Student: How does a binder grip a site that mixes exposed hydrophobic side chains, charged groups and a glycine-rich tail offering little but backbone? The target is ThiS, a bacterial thiamine biosynthesis protein.

Target sequence: MKDRRTYMVKINGEEKEIAGKNLLEYLKEAGFEPERVVVERNLDIIPKDGLGNTIIQDEDVIEVLRFVGGG

Starting minibinder, 88 residues: GPGPIEEVLVFRGDDGTRIIIALEAENPEDPDDEDATYNPYVAILDAEGREIANYDLLDKLISYAEKQKIKEMTKEEALARLKELLNQ

The two are predicted to dock like this:
Amino acid sequence: MKDRRTYMVKINGEEKEIAGKNLLEYLKEAGFEPERVVVERNLDIIPKDGLGNTIIQDEDVIEVLRFVGGG
Amino acid sequence: GPGPIEEVLVFRGDDGTRIIIALEAENPEDPDDEDATYNPYVAILDAEGREIANYDLLDKLISYAEKQKIKEMTKEEALARLKELLNQ
């Protein structure tokens, strides 16, 4: 009954123990610029004005895409 | 310099592949400005969320533009061409 892994979240394919954290705050802590990334959470695009209202959940799969190169 | 991502388009294949097109504002001070310009970017993800060789596909589109003697193909034009190819 208690064999389930909890708090496992995948960010860009890497496991992290970040369930319960605010997504916007996590992105800032991790060194992302929230206005310059595209976030896909469980196959849904999270718009930038929704990042601060998103609490990362156990077993979330999140892709954070950085588009670098200014032009 | 780079501005914020203002718009995202997603095209999804039946196998979990998705193509994400992001439009970066060049002049972020007034996003409602009709003269605003955007830089398009492309990422292609497989079903597991890994970026697959999107640079090769983008390079092929750029090479096509050079062969057709198009002096400038913005990323917007390249994305429009890619969109047509994926709707077949």
């Amino acid at each position: 009954m208690k064999d389930r892994r909890t708090y496992m979240v995948k960010i860009n394919g890497e496991e992290k123990e970040i369930a319960g954290k605010n997504l916007l705050e996590y992105l800032k802590e991790a060194g992302f610029e929230p206005e310059r990334v595209v976030v896909e959470r469980n196959l849904d695009i999270i718009p930038k004005d929704g990042l601060g209202n998103t609490i990362i959940q156990d077993e979330d799969v999140i892709e954070v895409l950085r588009f670098v190169g200014g032009g | 310099g780079p501005g914020p991502i203002e718009e995202v388009l997603v095209f999804r294949g039946d196998d979990g592949t998705r193509i994400i097109i992001a439009l970066e504002a060049e002049n972020p001070e007034d996003p409602d400005d009709e003269d605003a310009t955007y830089n398009p970017y492309v990422a292609i993800l497989d079903a597991e969320g890994r970026e697959i060789a999107n640079y090769d596909l983008l390079d092929k589109l750029i090479s096509y533009a050079e062969k057709q003697k198009i002096k400038e193909m913005t990323k917007e034009e390249a994305l429009a061409r890619l969109k047509e190819l994926l709707n077949q």

Tutor: Every structure and binding effect here comes from computation rather than measurement. Initially, the binder's strands cover target Val38, Ile45, Leu65 and Phe67, its arginines pair with target Glu40, and its opening loop meets target Glu35 and Arg36.

Student: How does changing binder tyrosine 55 to phenylalanine affect binding?

Tutor: Predicted binding improves, and this becomes the working design. Neither ring, on the fourth strand, steadily contacts the target, but neighbouring binder Asn54 gains a hydrogen bond to the backbone of target Arg66. Removing the hydroxyl may let the strand settle differently.

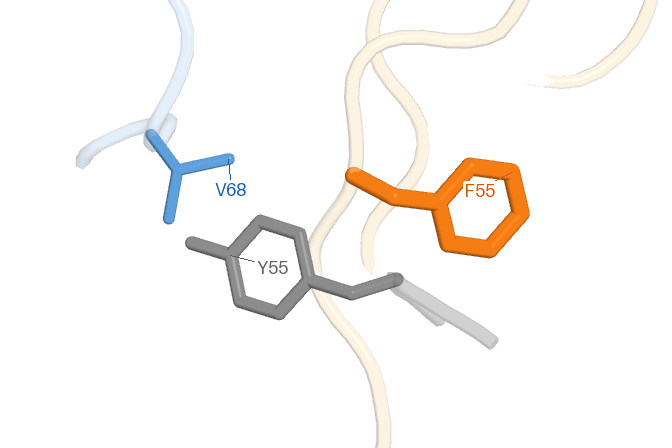
Tyrosine 55 to phenylalanine near target Val68, with the old binder overlaid on the new pose, the old side chain gray, the new orange and target residues blue. In every panel, a dashed line is a polar contact in that particular model; the text follows the consensus of the predictions, so the two can differ.

Student: With asparagine 54 to isoleucine, does the binder hold on as well?

Tutor: No, it is predicted to hold less well, so asparagine stays. It hydrogen-bonds to the backbone of target Arg66 and Val68 and rests against Phe67 and Val68. Isoleucine's side chain cannot form such bonds, which may explain why this candidate has no reliable pose.

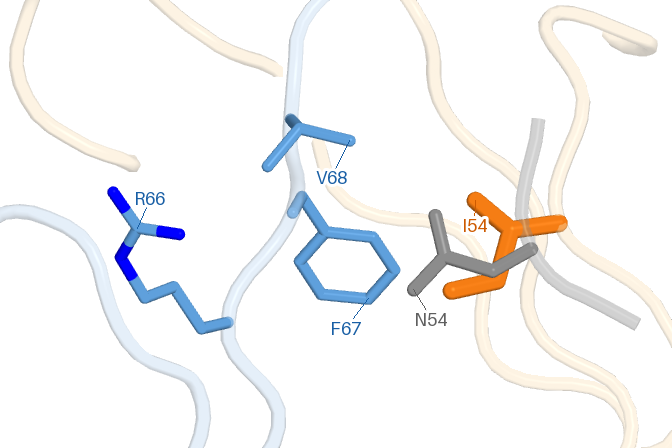
Asparagine 54 to isoleucine beside target Arg66, Phe67 and Val68.

Student: Does arginine 12 to methionine retain, exceed or fall short of the working design's binding?

Tutor: It retains it in the model, and is not adopted. Methionine loses this first-strand arginine's salt bridge to target Glu40 and hydrogen bond to the Leu43 backbone. Perhaps binder Arg18, which also pairs with that glutamate, suffices.

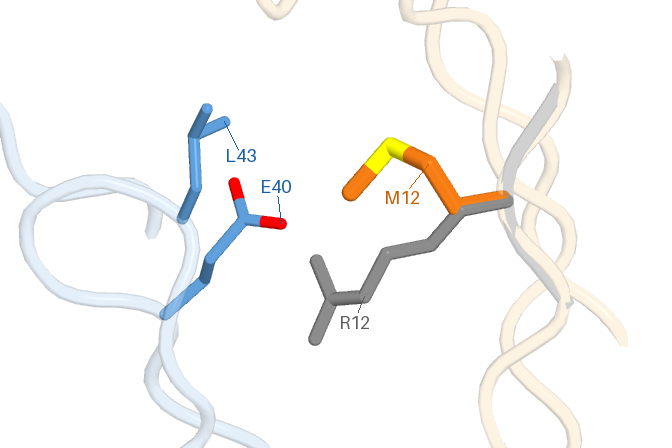
Arginine 12 to methionine beside target Glu40 and Leu43.

Student: What do glycine 3 to proline, proline 4 to serine, isoleucine 5 to phenylalanine and phenylalanine 55 to leucine do to affinity?

Tutor: They lower predicted affinity sharply and are dropped. Binder Ile5 normally bonds backbone to backbone with target Glu35 and leans on Arg36, while the other positions contribute little direct contact. No dependable pose emerges, possibly because the opening loop changes shape.

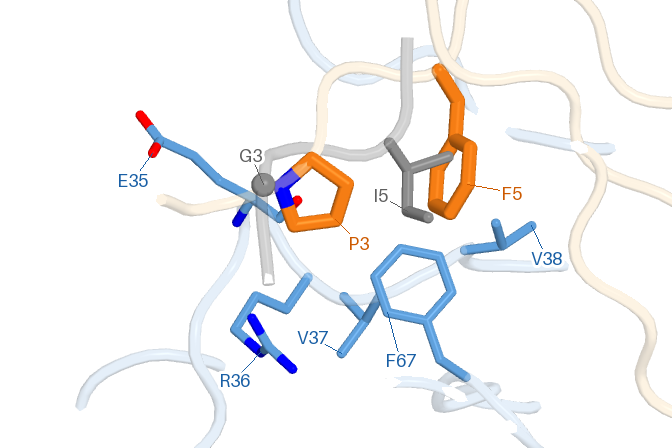
Isoleucine 5 to phenylalanine and glycine 3 to proline near target Glu35 and Arg36.

Student: Could proline 2 to glutamate, valine 8 to phenylalanine and isoleucine 20 to tryptophan weaken the interaction?

Tutor: Yes, a large loss is predicted, so they are discarded. Binder Pro2 lies against target Arg36 and Gly70, binder Val8 against target Val38 and Ile45, and binder Ile20 against target Leu65. Big rings may overfill those strand positions, though the new placement is uncertain.

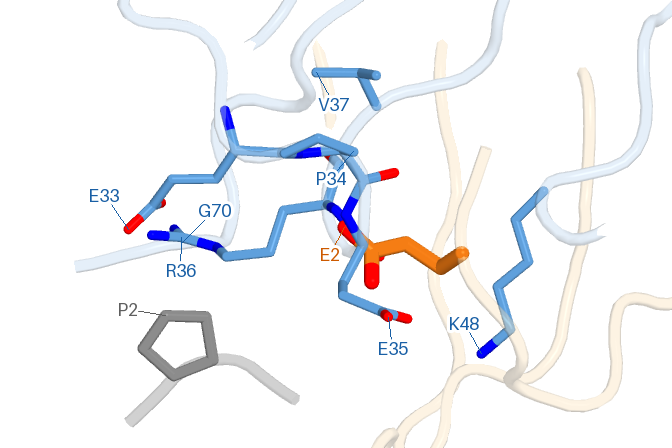
Proline 2 to glutamate, overlaid on the earlier pose, near target Arg36 and Gly70.

Student: Do isoleucine 5 to valine, alanine 22 to arginine and aspartate 56 to alanine leave binding unchanged?

Tutor: No, predicted binding drops steeply, and the working design stands. Binder Ala22, on the second strand, sits against target Phe67, where a long, charged arginine plausibly fits badly. Without a trustworthy pose, I cannot separate that from shortening binder Ile5 or removing Asp56, which grazes target Val68.

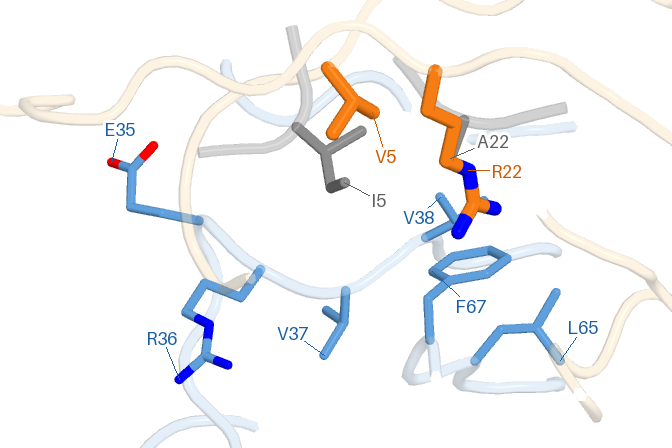
Isoleucine 5 to valine and alanine 22 to arginine, overlaid on the earlier pose, near target Arg36 and Phe67.

Student: How would you characterise proline 2 to serine, aspartate 56 to serine, aspartate 59 to glycine and serine 63 to threonine?

Tutor: Predicted binding is greatly improved, and all four carry forward. Ser2 only brushes target Arg36, giving up proline's packing, while binder Gly1 gains a backbone hydrogen bond with target Gly71. The other new residues make no steady contact. A freer amino terminus might help, as might less negative charge facing an acidic target, but neither effect is isolated.

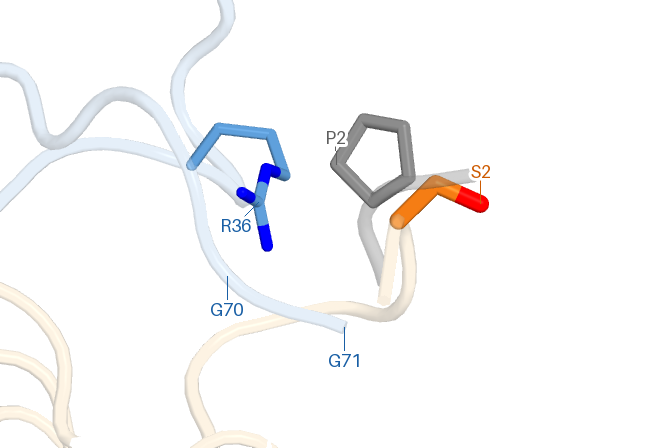
Proline 2 to serine near target Arg36, Gly70 and Gly71.

Student: Does the aspartate 14 to glutamate candidate hold on as well as before?

Tutor: Yes, about as well in the model, so aspartate stays. This loop position keeps its charge, and neither side chain steadily engages the target.

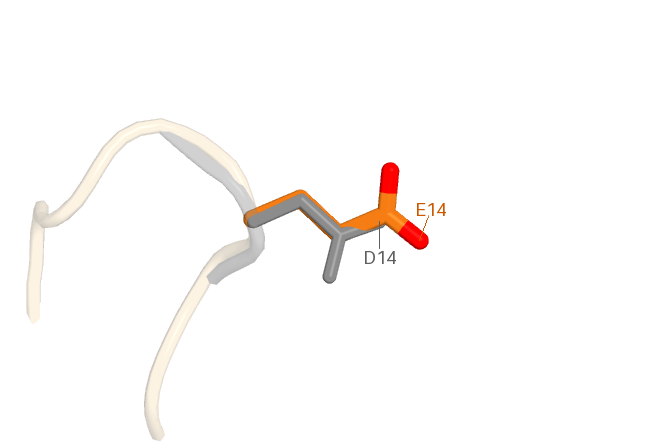
Aspartate 14 to glutamate, with no target residue close enough to draw.

Student: Where does isoleucine 52 to leucine stand against the working design?

Tutor: It roughly matches its predicted binding and is left aside. These similarly hydrophobic isomers make no lasting target contact from this fourth-strand position.

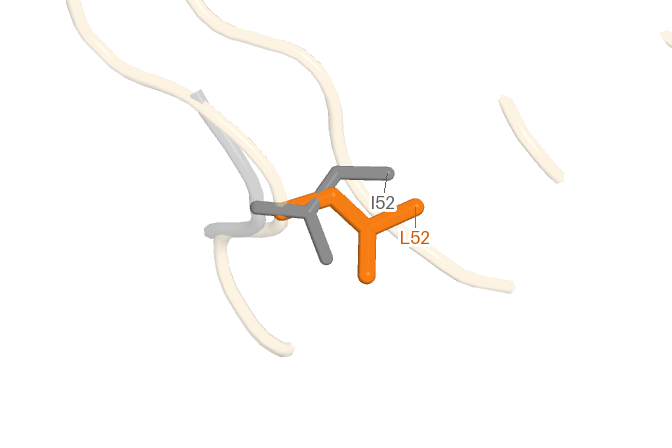
Isoleucine 52 to leucine, with no target residue within drawing range.

Student: What happens to affinity with arginine 12 to methionine, arginine 18 to glutamine and leucine 45 to methionine?

Tutor: Computed affinity falls heavily, so none is kept. Both arginines that pair with target Glu40 disappear, and the pose becomes unreliable. Since replacing Arg12 alone is tolerated in an earlier design, leaving the glutamate unpartnered may be the problem. Altering binder Leu45, which covers target Leu65, could also contribute.

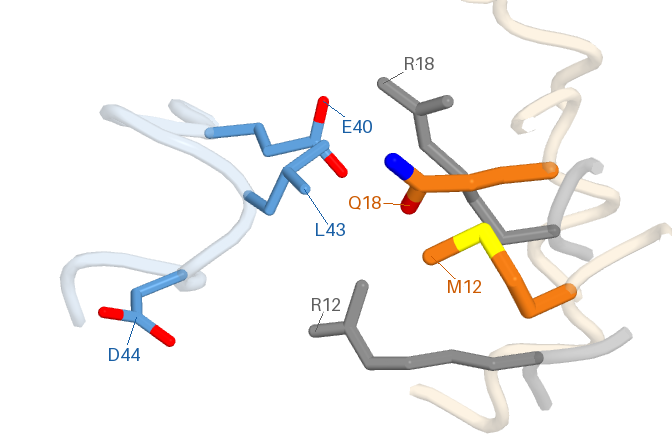
Arginine 12 to methionine and arginine 18 to glutamine, overlaid on the earlier pose, near target Glu40 and Leu43.

Student: Could glycine 1 to glutamine, arginine 18 to leucine, isoleucine 20 to leucine and valine 42 to methionine weaken binding?

Tutor: Yes, they are predicted to weaken it severely and are rejected. Leucine cannot reproduce Arg18's salt bridge to target Glu40. But binder Gly1 also bonds to target Gly71, Ile20 meets target Leu65 and Val42 skims target Phe67, and no credible pose remains to show which change matters.

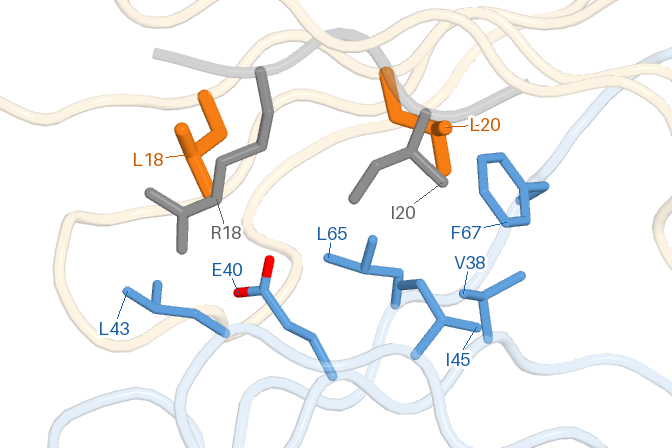
Isoleucine 20 to leucine and arginine 18 to leucine, overlaid on the earlier pose, near target Glu40 and Leu65.

Student: Is binding unchanged by glycine 3 to tryptophan, valine 10 to glycine and tyrosine 41 to histidine?

Tutor: No, modelled binding goes down, so they are not kept. Trp3 preserves the backbone hydrogen bond to target Arg36, but Gly10 loses target Ile45, and His41 keeps target Phe67 while losing Gly70. The links from binder Gly1 to target Gly71 and binder Arg12 to target Glu40 also vanish. Thinner packing may loosen the wider interface.

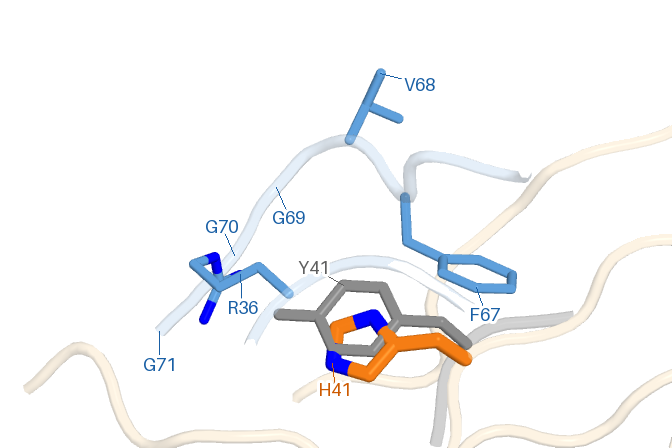
Tyrosine 41 to histidine near target Phe67 and Gly70.

Student: What is the outcome of glutamate 6 to arginine, arginine 12 to threonine and glutamate 24 to arginine?

Tutor: Predicted binding is badly impaired, and the candidate is dropped. Binder Glu24 normally forms a salt bridge with target Arg36, and binder Glu6 lies just within reach of target Lys48. Reversing their charges probably brings repulsion, while threonine forfeits the bridge to target Glu40. The resulting pose is too uncertain to confirm this.

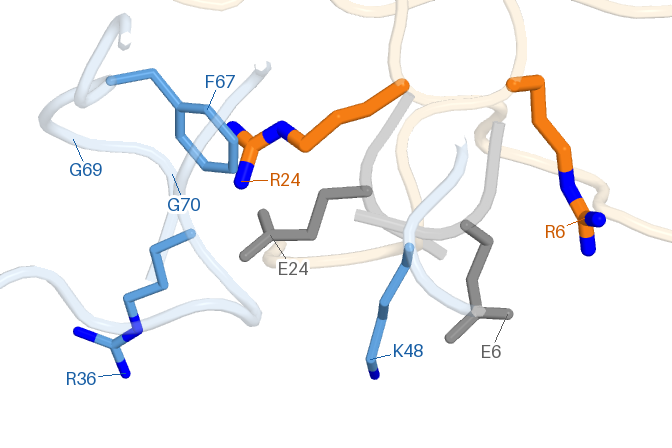
Glutamate 24 to arginine and glutamate 6 to arginine near target Arg36 and Lys48.

Student: Does the binder keep its grip with alanine 43 to serine?

Tutor: No, its predicted grip is far weaker, so alanine stays. Both residues touch target Phe67 from the third strand, though binder Gly1 loses its bond to target Gly71. The contacts alone hardly explain so large a loss. Burying a hydroxyl against the ring without a hydrogen-bond partner may be costly.

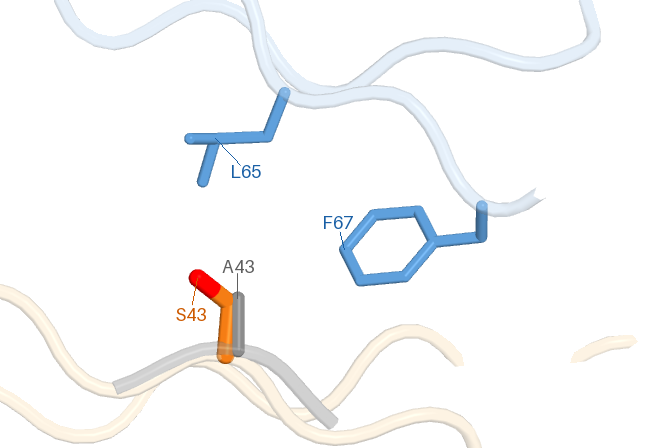
Alanine 43 to serine beside target Leu65 and Phe67.

Student: Do glycine 1 to threonine, valine 8 to arginine, arginine 18 to asparagine and tyrosine 41 to leucine match, beat or trail the working design?

Tutor: They trail far behind in predicted binding and are discarded. Arginine brings charge where valine meets hydrophobic target Val38 and Ile45, asparagine cannot salt-bridge target Glu40, and leucine removes the ring against target Phe67 and Gly70. Threonine replaces the glycine bonded to target Gly71. Any of these might explain why no convincing pose appears.

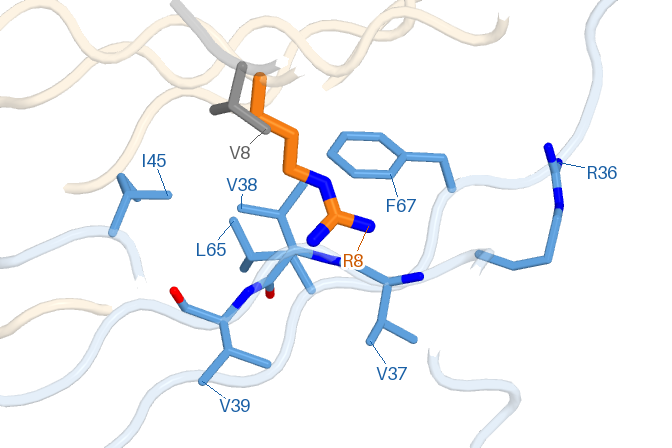
Valine 8 to arginine, overlaid on the earlier pose, near target Val38 and Ile45.

Student: What does glutamate 48 to aspartate do to affinity?

Tutor: Nothing meaningful is predicted, so glutamate remains. Either acid in this loop makes only glancing contact with target Glu63.

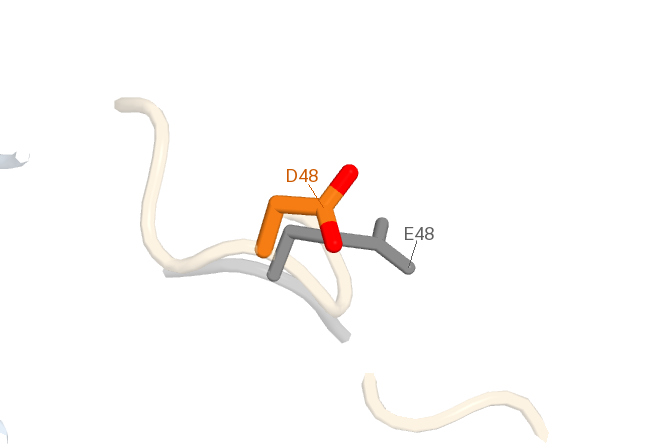
Glutamate 48 to aspartate, with no target residue near enough to show.

Student: Could glutamate 51 to glutamine weaken the interaction?

Tutor: Unlikely; predicted binding stays similar, and it is not adopted. This loop residue now packs against target Leu65, and the backbone of binder Ser2 bonds to target Arg36, but binder Gly1 releases target Gly71. The gains and loss may cancel.

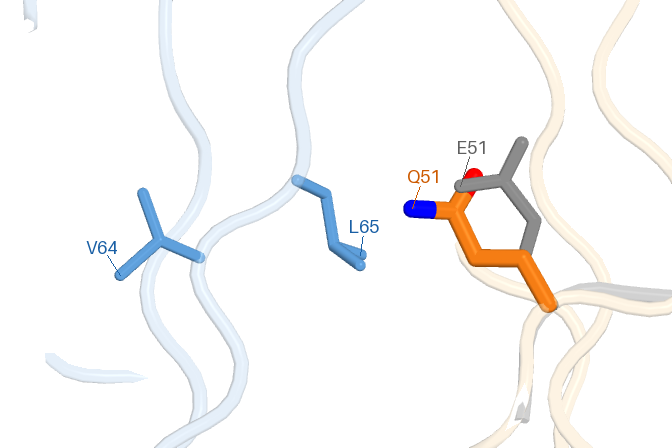
Glutamate 51 to glutamine near target Val64 and Leu65.

Student: Do asparagine 39 to tyrosine, lysine 69 to arginine and lysine 71 to arginine leave binding unchanged?

Tutor: No, predicted binding goes up, and all three join the working design. Unlike asparagine, Tyr39 on the third strand rests against target Gly71, although binder Ile5 loses contact with target Val37 and Phe67. The two helix positions have no steady target contact before or after. A flat ring suits glycine's exposed backbone, making tyrosine a plausible contributor, but it is not tested alone.

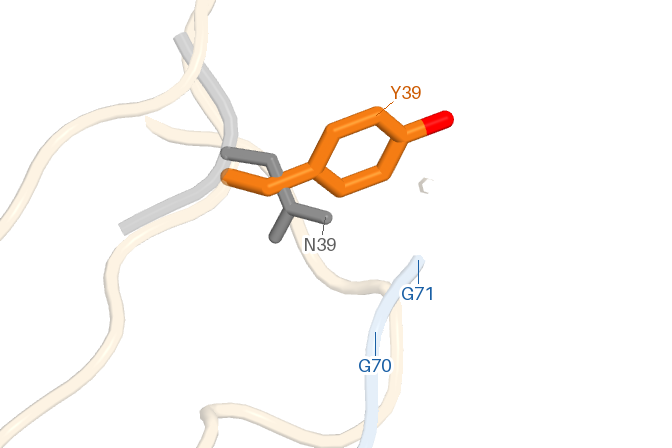
Asparagine 39 to tyrosine near target Gly70 and Gly71.

Student: How would you characterise isoleucine 5 to valine, arginine 12 to methionine and glutamate 51 to aspartate?

Tutor: Predicted binding is strongly impaired, so they are dropped. Binder Ile5 packs against target Arg36 and bonds through its backbone to target Glu35 and Lys48. Losing Arg12's bridge to target Glu40 is tolerated earlier, and binder Glu51 merely grazes target Leu65. Suspicion therefore falls on valine, but the pose is unresolved and the combination could be responsible.

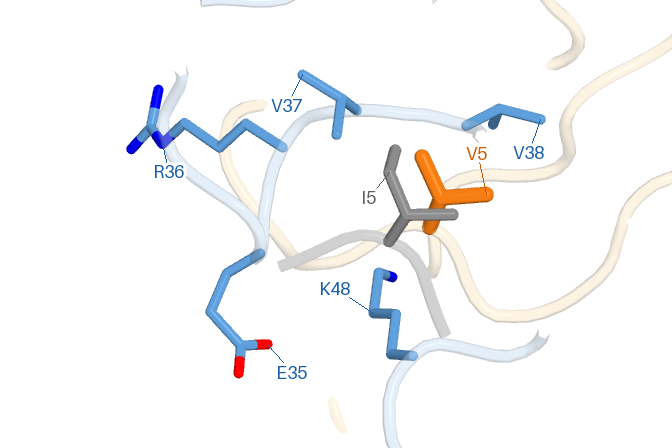
Isoleucine 5 to valine near target Glu35, Arg36 and Lys48.

Student: Which design comes out best?

Tutor: The working design carrying Ser2, Tyr39, Phe55, Ser56, Gly59, Thr63, Arg69 and Arg71. It is predicted to bind far better than the start, with a confidently modelled interface.

Final sequence: GSGPIEEVLVFRGDDGTRIIIALEAENPEDPDDEDATYYPYVAILDAEGREIANFSLLGKLITYAEKQRIREMTKEEALARLKELLNQ

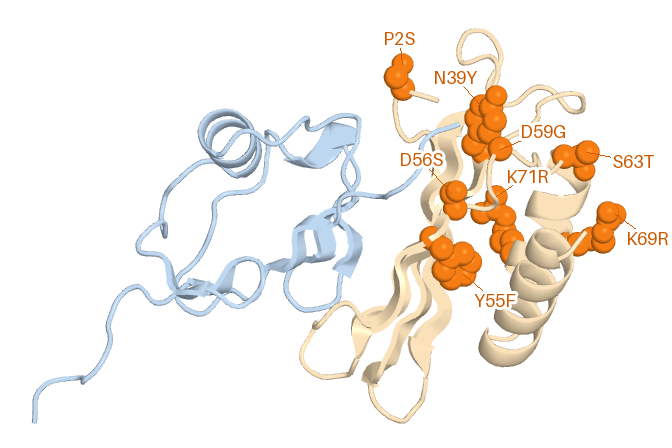
The final complex, with the target pale blue, the binder pale orange and side chains that differ from the start as orange spheres.

Student: So what does this target want from a binder?

Tutor: The predictions favor a closely fitted hydrophobic centre: binder Val8 and Val10 over the target's Val38 and Ile45 patch, Ile20 and Leu45 on target Leu65, and small Ala22 and Ala43 against target Phe67. Aromatic Tyr39 and Tyr41 on the binder meet the target's glycine tail.

Around that centre, they favor an arginine for target Glu40, with binder Arg18 apparently sufficient, and binder Glu24 opposite target Arg36. Binder Asn54 bonds to the backbone of target Arg66, while the backbone of binder Gly3 and Ile5 holds target Arg36 and Glu35.

The clearest things to avoid, each shown by a single replacement, are a hydroxyl at binder position 43 and a hydrophobic substitute for Asn54. Grouped replacements also argue, less directly, against bulk, charge or gaps in the hydrophobic centre, leaving target Glu40 unpaired, and placing positive charge opposite target Arg36.